The target is a redoxin domain-containing protein.

Target sequence: MRPPRPDIAAPELPARLRWIGAQRAPRMAELTAAGPVLVHFLDFAQLNSVRALPYLIAWEARYRDAGLATLGVHSPRFGFTGDRAALAPALERLGIRHPVADDSRYAVWHDYGCEGWPSLFLWGQGGALRWFAFGEGEYGATEAAIVDELRALDPDFEAPPPLEPLRASDAPDALVAPPTEEVFPGGSPTEPWRAGAGVDPLRLEYRAGGAHASIAAAGELRVALDGAAPRALEVAGPGLVDLALHPRHERHSLTLDADPGIEVYSVSFSAGVP

Starting minibinder sequence: MSKLEEKKEDIYERIEELEEEYKEKLSPESFKKFKEILEKYRELAEKAKNADEVVWLMYKFSLEANKFLKENLN

The two are predicted to dock like this:
């Protein structure tokens, strides 16, 4: 178990957070008195945050009735993900049903000692830290830690079979290759590429299992992969968009055009199996 | 209040909260160094031209502050 440190207690949440998906502001003292609590940090347009969500959503559904409480903490990476009006619609598009705090002031991030996205903390009944994970991955070990805490809560708990890996790259024996590093097509994380009249399409060469864009608008994208004809993609609102998903981790060339006014803050590349 | 001004207020308030919280928790020598980090980010936020810059600064500030505190608290 990663941190067998019963002297590390769950920091209480600030009293004046905005919460989405809760009738009352959650309190860690109350939640941990009742059972284990999984706290996860995300940005709704950050690649690794979004790739972890299918597991987090599945665990919440699988283990809620057994006593697991789940909380999200949204600590924004980009100006558009820090827009207060954007958060609730983005969480809805992502299918998140559990409570999420708006941590625009990074207070929860600081108190929990986060170093990046995603960050996961599993607190046992009584509030001791039982497991943590920084970054995407370790899904099987995280689920095993959840099950261990639920068995500590109720020795008669019978866990369902562990989730199967949702992607080939998540399999415990997968040999994944390092993807091309994230690019900021406007020149920096604070300067997006903006589509418009006279603006050339983005051209990207990469090696990855997939290519994804952090986008601060709604509208149509047109993606041409490896010299093929462009394919249209509709973007419903600010978030992360899959530009391409590949069967294997390989070299690709991609051209991206977009409706005027669409802003691309980053293009990120997911790891894959060669 | 513009989005830029809103985000500047967020980081200024956060800086003030951290200063107050850690003035008694750090040694005087460590607190002096911590205040240098706080002032660095106050100056960067003051110079920021738009909300995108301030949101990014909040993240970078949080990383540097957390690293410092991890290394300088018992």
């Amino acid at each position: 178990m990663r941190p067998p440190r019963p002297d590390i207690a769950a920091p209480e949440l600030p009293a004046r957070l905005r919460w989405i998906g809760a009738q009352r502001a959650p309190r860690m003292a109350e939640l941990t008195a009742a059972g284990p609590v999984l706290v996860h940090f995300l940005d709704f347009a950050q690649l690794n945050s979004v790739r972890a969500l299918p597991y987090l959503i599945a665990w919440e559904a699988r283990y809620r009735d057994a006593g697991l409480a789940t909380l999200g903490v949204h600590s924004p990476r980009f100006g558009f993900t820090g827009d207060r009006a954007a958060l609730a619609p983005a969480l809805e598009r992502l299918g998140i049903r559990h409570p999420v705090a708006d941590d625009s002031r990074y207070a929860v991030w600081h108190d929990y000692g986060c170093e990046g996205w995603p960050s996961l903390f599993l607190w046992g009944q009584g509030g001791a830290l039982r497991w943590f994970a920084f970054g995407e991955g370790e899904y099987g070990a995280t689920e095993a830690a959840i099950v261990d805490e639920l068995r500590a809560l109720d020795p008669d708990f019978e866990a369902p079979p562990p989730l199967e890996p949702l992607r080939a790259s998540d399999a415990p024996d997968a040999l994944v290759a390092p993807p091309t590093e994230e690019v900021f097509p406007g020149g920096s994380p604070t300067e997006p590429w903006r589509a418009g009249a006279g603006v050339d399409p983005l051209r990207l060469e990469y090696r990855a299992g997939g290519a994804h864009a952090s986008i601060a608008a709604a509208g149509e994208l047109r993606v041409a992969l490896d010299g093929a004809a462009p394919r249209a993609l509709e973007v419903a609102g600010p978030g992360l968009v899959d530009l391409a998903l590949h069967p294997r981790h390989e070299r690709h060339s991609l051209t991206l055009d977009a409706d005027p006014g669409i802003e691309v803050y980053s293009v990120s590349f997911s790891a894959g199996v060669p | 209040m513009s989005k830029l001004e809103e985000k500047k207020e967020d980081i200024y308030e956060r800086i003030e909260e951290l200063e107050e919280e850690y003035k008694e928790k750090l040694s005087p020598e460590s607190f002096k160094k911590f205040k240098e980090i706080l002032e660095k980010y106050r100056e960067l936020a003051e110079k920021a031209k738009n909300a995108d810059e301030v949101v990014w600064l909040m993240y970078k500030f949080s990383l540097e502050a957390n690293k410092f505190l991890k290394e300088n608290l018992n």

All structures and outcomes here are computed predictions, and none is measured in a laboratory.

## Trial 1: E53K

Binder Glu53, on helix 3, rests against target Thr190. As long as E53K is included, the binder is predicted to fall far short of the running best, here the starting design.

Lys53 only grazes Thr190, and binder Tyr22 stops packing against target His110. The charge reversal may unsettle the fit, although these small contact changes hardly explain so large a loss. Glu53 stays.

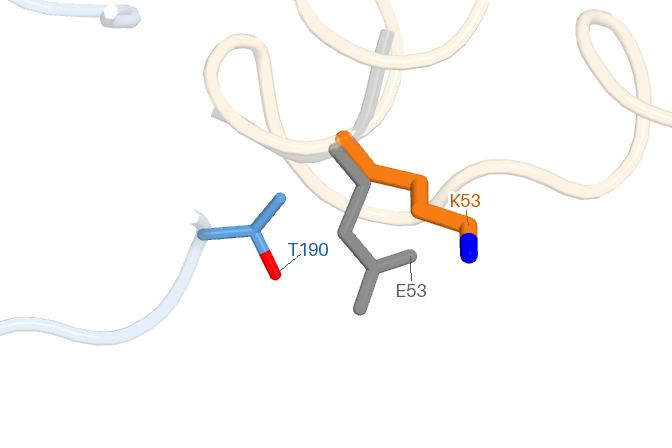
E53K beside target Thr190, with the old side chain gray, the new one orange and the target blue. Here and below, any dashes link polar atoms that lie close in one sampled model; the text goes by what most predictions agree on, which may be fewer bonds.

## Trial 2: E13Q and Y59E

Binder Glu13, on helix 1, brushes target Arg105, while Tyr59, on helix 3, lies against target Tyr106, Trp109 and Trp117. The predicted interaction between the target and the E13Q/Y59E variant suffers greatly.

Gln13 remains peripheral, and Glu59 loses Trp109. Binder Arg14 gains a salt bridge to target Asp111, but binder Tyr22 loses its hydrogen bond to target His110. A carboxylate probably suits the aromatic patch poorly, though neither replacement is tested alone. Both are dropped.

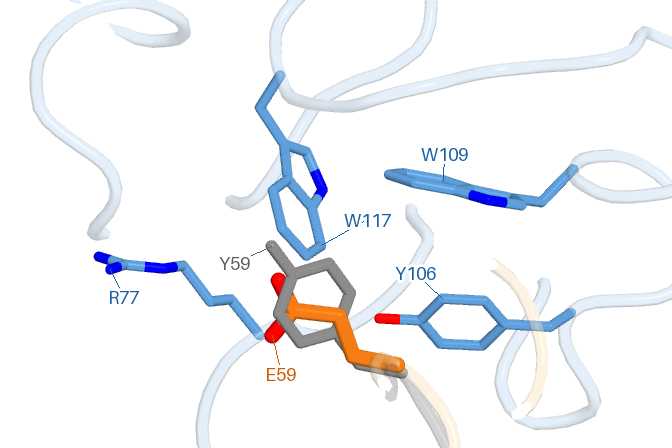
Y59E among target Arg77, Tyr106, Trp109 and Trp117.

## Trial 3: E6F and N66D

Binder Glu6, on helix 1, scarcely reaches target Arg84. Binder Asn66, on helix 3, hydrogen-bonds to target His110 and the Cys114 backbone. Once E6F and N66D are made, binding is expected to decrease relative to the running best.

Phe6 finds no lasting partner. Asp66 keeps His110 but loses the backbone bond, and binder Leu63 leaves target Glu115. Aspartate lacks asparagine's amide hydrogen-bond donor, which may contribute. Neither replacement is kept.

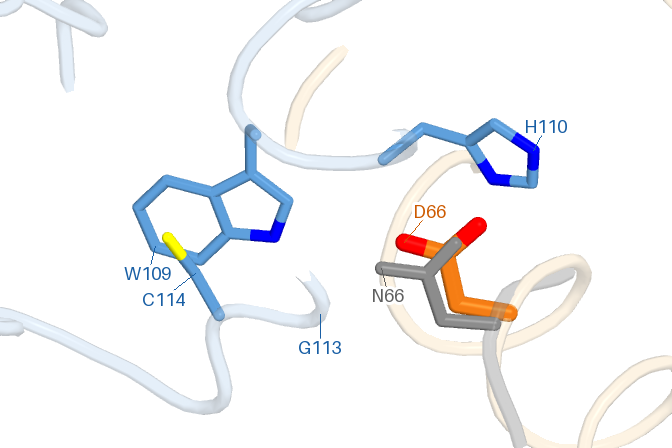
N66D with target Trp109, His110, Gly113 and Cys114.

## Trial 4: K3L

Binder Lys3, early in helix 1, forms a salt bridge with target Asp83. Set against the running best, the K3L variant is predicted to bind tighter.

Leu3 packs against Asp83 instead. Binder Lys7 gains a hydrogen bond to target Ser104, and binder Val55 reaches target Arg77. Meanwhile, binder Tyr22 stops packing against target His110, and binder Lys70 loses its salt bridge to target Glu115. Leucine, a good helix former, may seat this end well enough to outweigh those losses. K3L is carried forward.

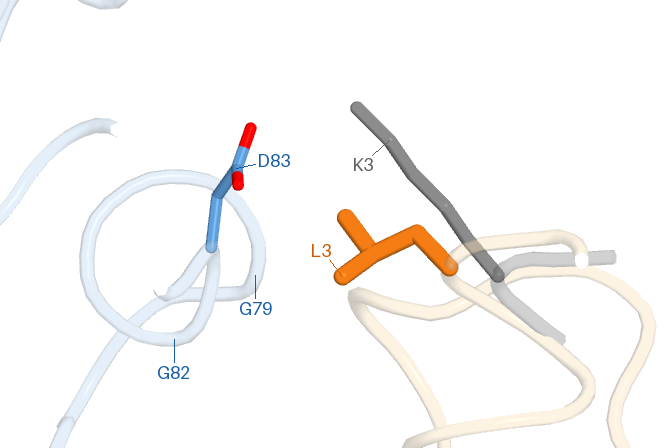
K3L near target Gly79, Gly82 and Asp83.

## Trial 5: D10N and Y59R

Binder Asp10, on helix 1, now forms a salt bridge with target Arg84 and leans on Arg105. Binder Tyr59 occupies the target's aromatic patch. With D10N and Y59R, computed binding comes out much weaker than for the running best.

The variant cannot be placed reliably, so its contacts offer no explanation. Both replacements make the binder more positive, plausibly a drawback on a surface bearing several arginines. Both are discarded.

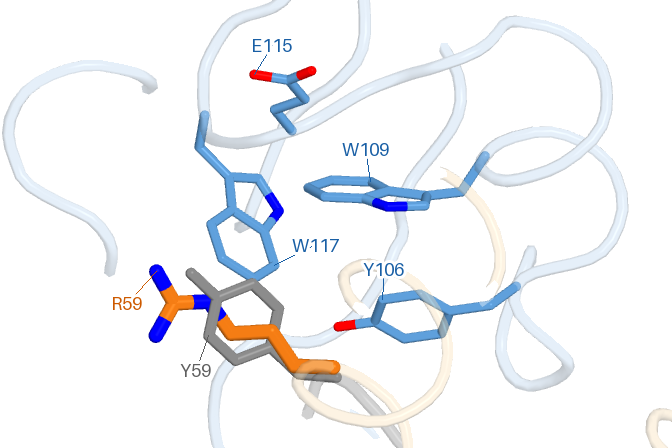
Y59R with target Tyr106, Trp109, Glu115 and Trp117.

## Trial 6: Y59R

This replacement removes only the binder ring that meets target Tyr106, Trp109 and Trp117. As long as Y59R is included, the binder is expected to underperform the running best.

Arg59 retains Tyr106 and Trp117 and hydrogen-bonds to the backbone of target Glu115. However, Trp109 loses both its packing with position 59 and its hydrogen bond with binder Ser62. Like glutamate, arginine seems unable to cover the patch as a flat ring does. Tyr59 stays.

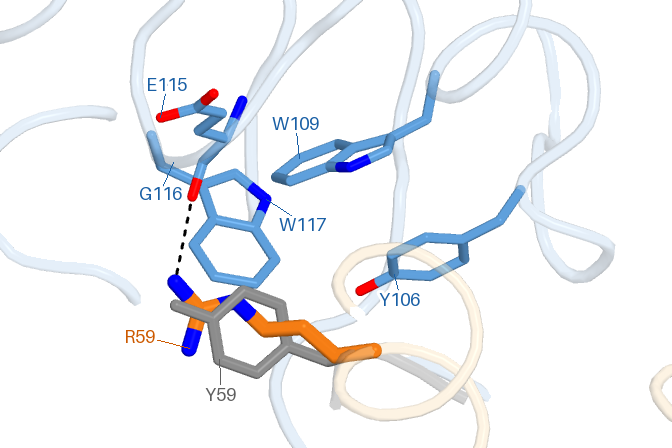
Y59R amid target Tyr106, Trp109, Glu115, Gly116 and Trp117.

## Trial 7: M58N and L63I

On binder helix 3, Met58 lies against target Arg105 and Tyr106, and Leu63 against target Glu115. The modelled interaction between the target and the M58N/L63I variant suffers heavily.

Asn58 reaches only Tyr106, while Ile63 keeps Glu115. Binder Lys7 stops packing against target Gly82, and binder Tyr22 loses its bond to target His110. A shorter, polar residue at 58 may leave a gap, and beta-branched isoleucine may strain the helix, but their effects cannot be separated. Neither is retained.

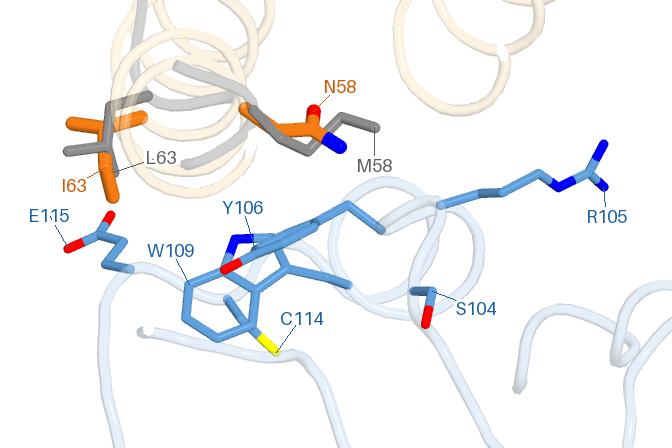
M58N and L63I with target residues including Arg105, Tyr106 and Glu115.

## Trial 8: Y59R and N66F

Binder Tyr59 covers the aromatic patch, and binder Asn66 hydrogen-bonds to target His110. Once Y59R and N66F are combined, binding is expected to decrease sharply relative to the running best.

Arg59 loses target Trp109 and approaches the similarly charged target Arg77. Phe66 moves onto target Gly113. Target His110 gains a bond to binder Arg14 but loses binder Leu18, Tyr22 and position 66. The drop exceeds that of Y59R alone, suggesting that phenylalanine adds harm by disturbing the contacts around His110. Both replacements are rejected.

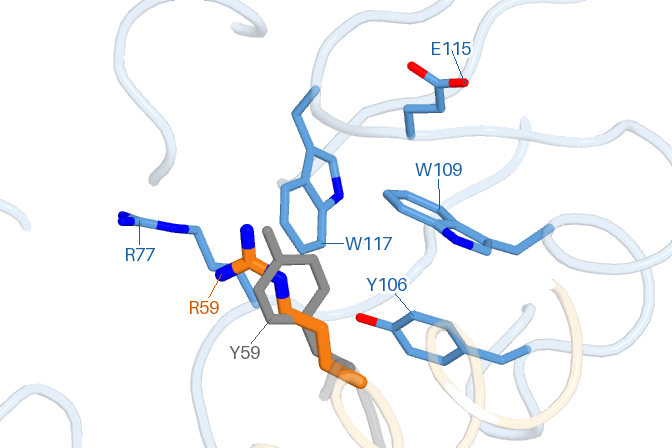
Y59R with target Arg77, Tyr106, Trp109, Glu115 and Trp117.

## Trial 9: D10N

Binder Asp10 pairs with target Arg84 and touches Arg105; D10N removes its charge while nearly preserving its shape. Compared with the running best, the variant is predicted to bind far more weakly.

Asn10 hydrogen-bonds to Arg105, but the salt bridge disappears. Binder Leu3 and Tyr22 also lose target Asp83 and His110, respectively. A neutral hydrogen bond apparently cannot replace a negative charge beside these arginines. Asp10 stays.

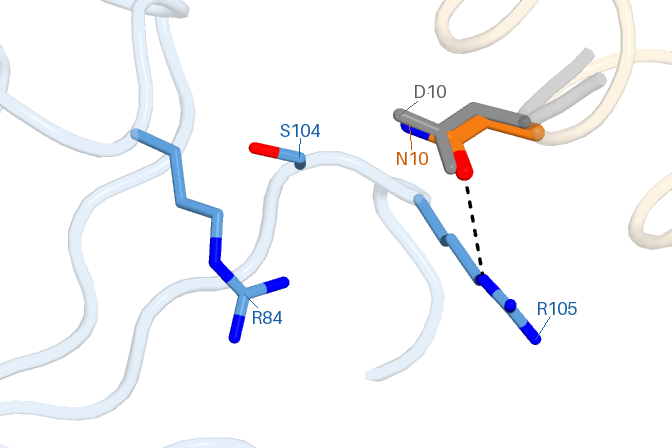
D10N beside target Arg84, Ser104 and Arg105.

## Trial 10: D52H and S62Y

On helix 3, binder Asp52 hydrogen-bonds to target Tyr265 and the Gly79 backbone, and touches Thr190. Binder Ser62 touches target Tyr106 and hydrogen-bonds to Trp109. With D52H and S62Y, predicted binding comes out far weaker than for the running best.

No dependable arrangement of the complex emerges. Either larger ring could crowd a site suited to a small polar residue, but the cause remains uncertain. Neither replacement is kept.

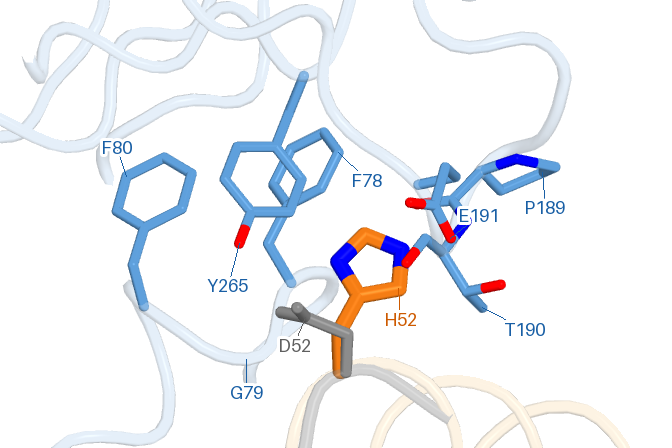
D52H, with the variant overlaid on the earlier design's pose, near target residues including Gly79, Thr190 and Tyr265.

## Trial 11: R14L and E21K

On helix 1, binder Arg14 lies against target Ala107 and His110, while binder Glu21 has no consistent target partner. As long as R14L and E21K are included, the binder is predicted to outbind the running best.

Leu14 settles against target Tyr106, and Lys21 forms a salt bridge with target Asp111. Binder Tyr59 and Asn66 gain hydrogen bonds to the target backbone at Glu115 and Cys114, respectively, and binder Lys70 regains its salt bridge to Glu115. Nonpolar packing and the new charge pair may both help, though neither is isolated. Both replacements are carried forward.

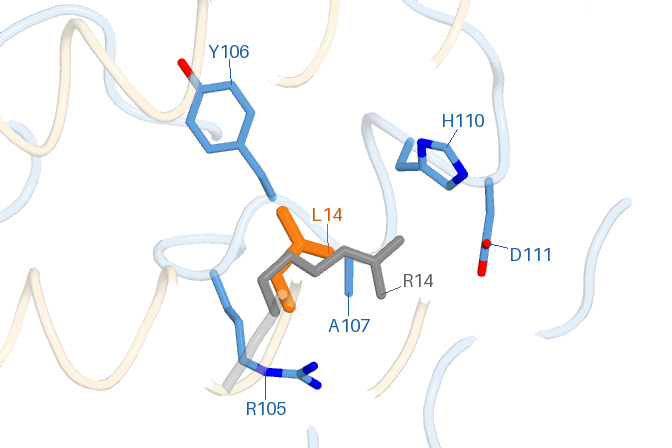
R14L with target Arg105, Tyr106, Ala107, His110 and Asp111.

## Trial 12: D10N

In the new running best, binder Asp10 still pairs with target Arg84 and rests on Arg105. The computed interaction between the target and the D10N variant suffers severely.

Asn10 again trades the salt bridge for a hydrogen bond to Arg105. Binder Leu3 leaves target Asp83, and binder Lys7 loses its bond to target Ser104, although it also escapes the like charge of Arg84. The repeated result suggests that aspartate anchors this end of helix 1. Asp10 is retained.

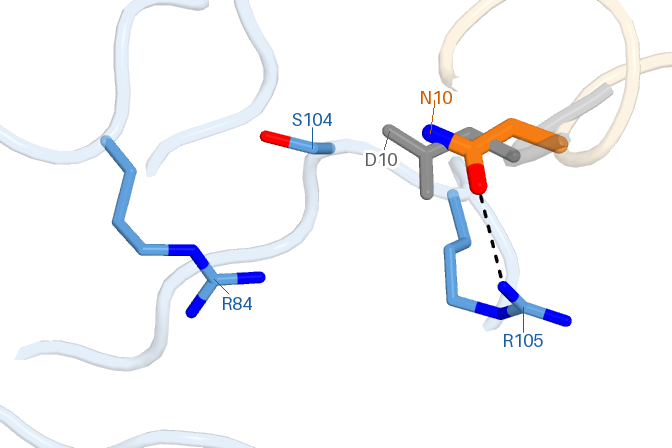
D10N near target Arg84, Ser104 and Arg105.

## Trial 13: D10N and E17D

Binder Asp10 and Glu17, both on helix 1, form salt bridges with target Arg84 and Arg105, respectively. Once D10N and E17D are made, binding is expected to decrease steeply relative to the running best.

Asn10 merely touches Arg105, and Asp17 has no stable target contact. Binder Leu3 and Lys7 again lose target Asp83 and Ser104. Asp17 is probably too short to reach its partner, but D10N alone causes a large loss, so the cost of E17D is unknown. Both are dropped.

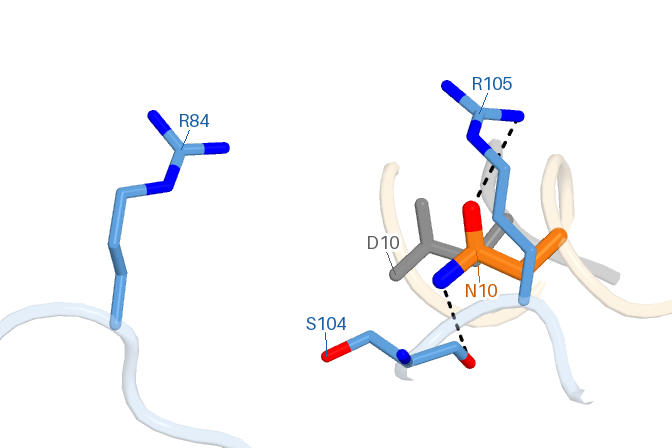
D10N with target Arg84, Ser104 and Arg105.

## Trial 14: D10N and Y59R

Binder Asp10 pairs with target Arg84, while binder Tyr59 covers the aromatic patch and bonds to the backbone of target Glu115. With D10N and Y59R, modelled binding comes out much weaker than for the running best.

Asn10 keeps only its packing against target Arg105. Arg59 retains just target Trp117 from the patch and sits near positively charged Arg77. Each replacement is unfavorable alone, so lost charge pairing and lost aromatic packing probably both contribute. Neither is adopted.

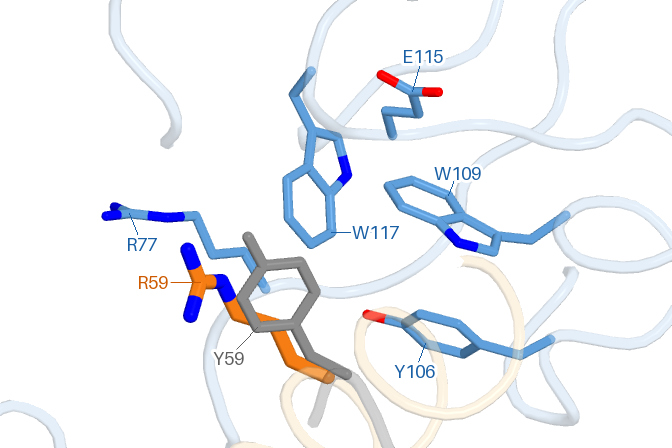
Y59R among target Arg77, Tyr106, Trp109, Glu115 and Trp117.

## The final design

The overall best carries K3L, R14L and E21K. It has a confidently modelled interface and is predicted to bind far better than the starting design.

Final sequence: MSLLEEKKEDIYELIEELEEKYKEKLSPESFKKFKEILEKYRELAEKAKNADEVVWLMYKFSLEANKFLKENLN

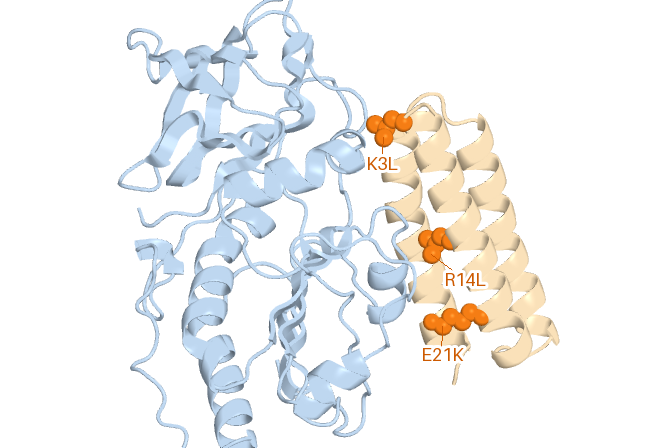
The final complex, with the target pale blue, the binder pale orange and the side chains changed from the start as orange spheres.

On binder helix 1, the predictions most clearly favor a negative charge at position 10, beside target Arg84 and Arg105. They also favor leucine at 3, and leucine at 14 together with lysine at 21, facing target Tyr106 and Asp111. Glutamates at 6, 13 and 17 pair with the same arginines, though their individual value is untested.

On binder helix 3, the predictions favor aromatic Tyr59 against target Tyr106, Trp109 and Trp117, and glutamate over lysine at 53. Paired replacements give more tentative support to small polar residues at 52 and 62, an amide at 66, and nonpolar Met58 and Leu63. The changes to avoid are neutralizing position 10, reversing the charge at 53, putting a charge at 59 and, less certainly, placing bulky rings at the small polar sites.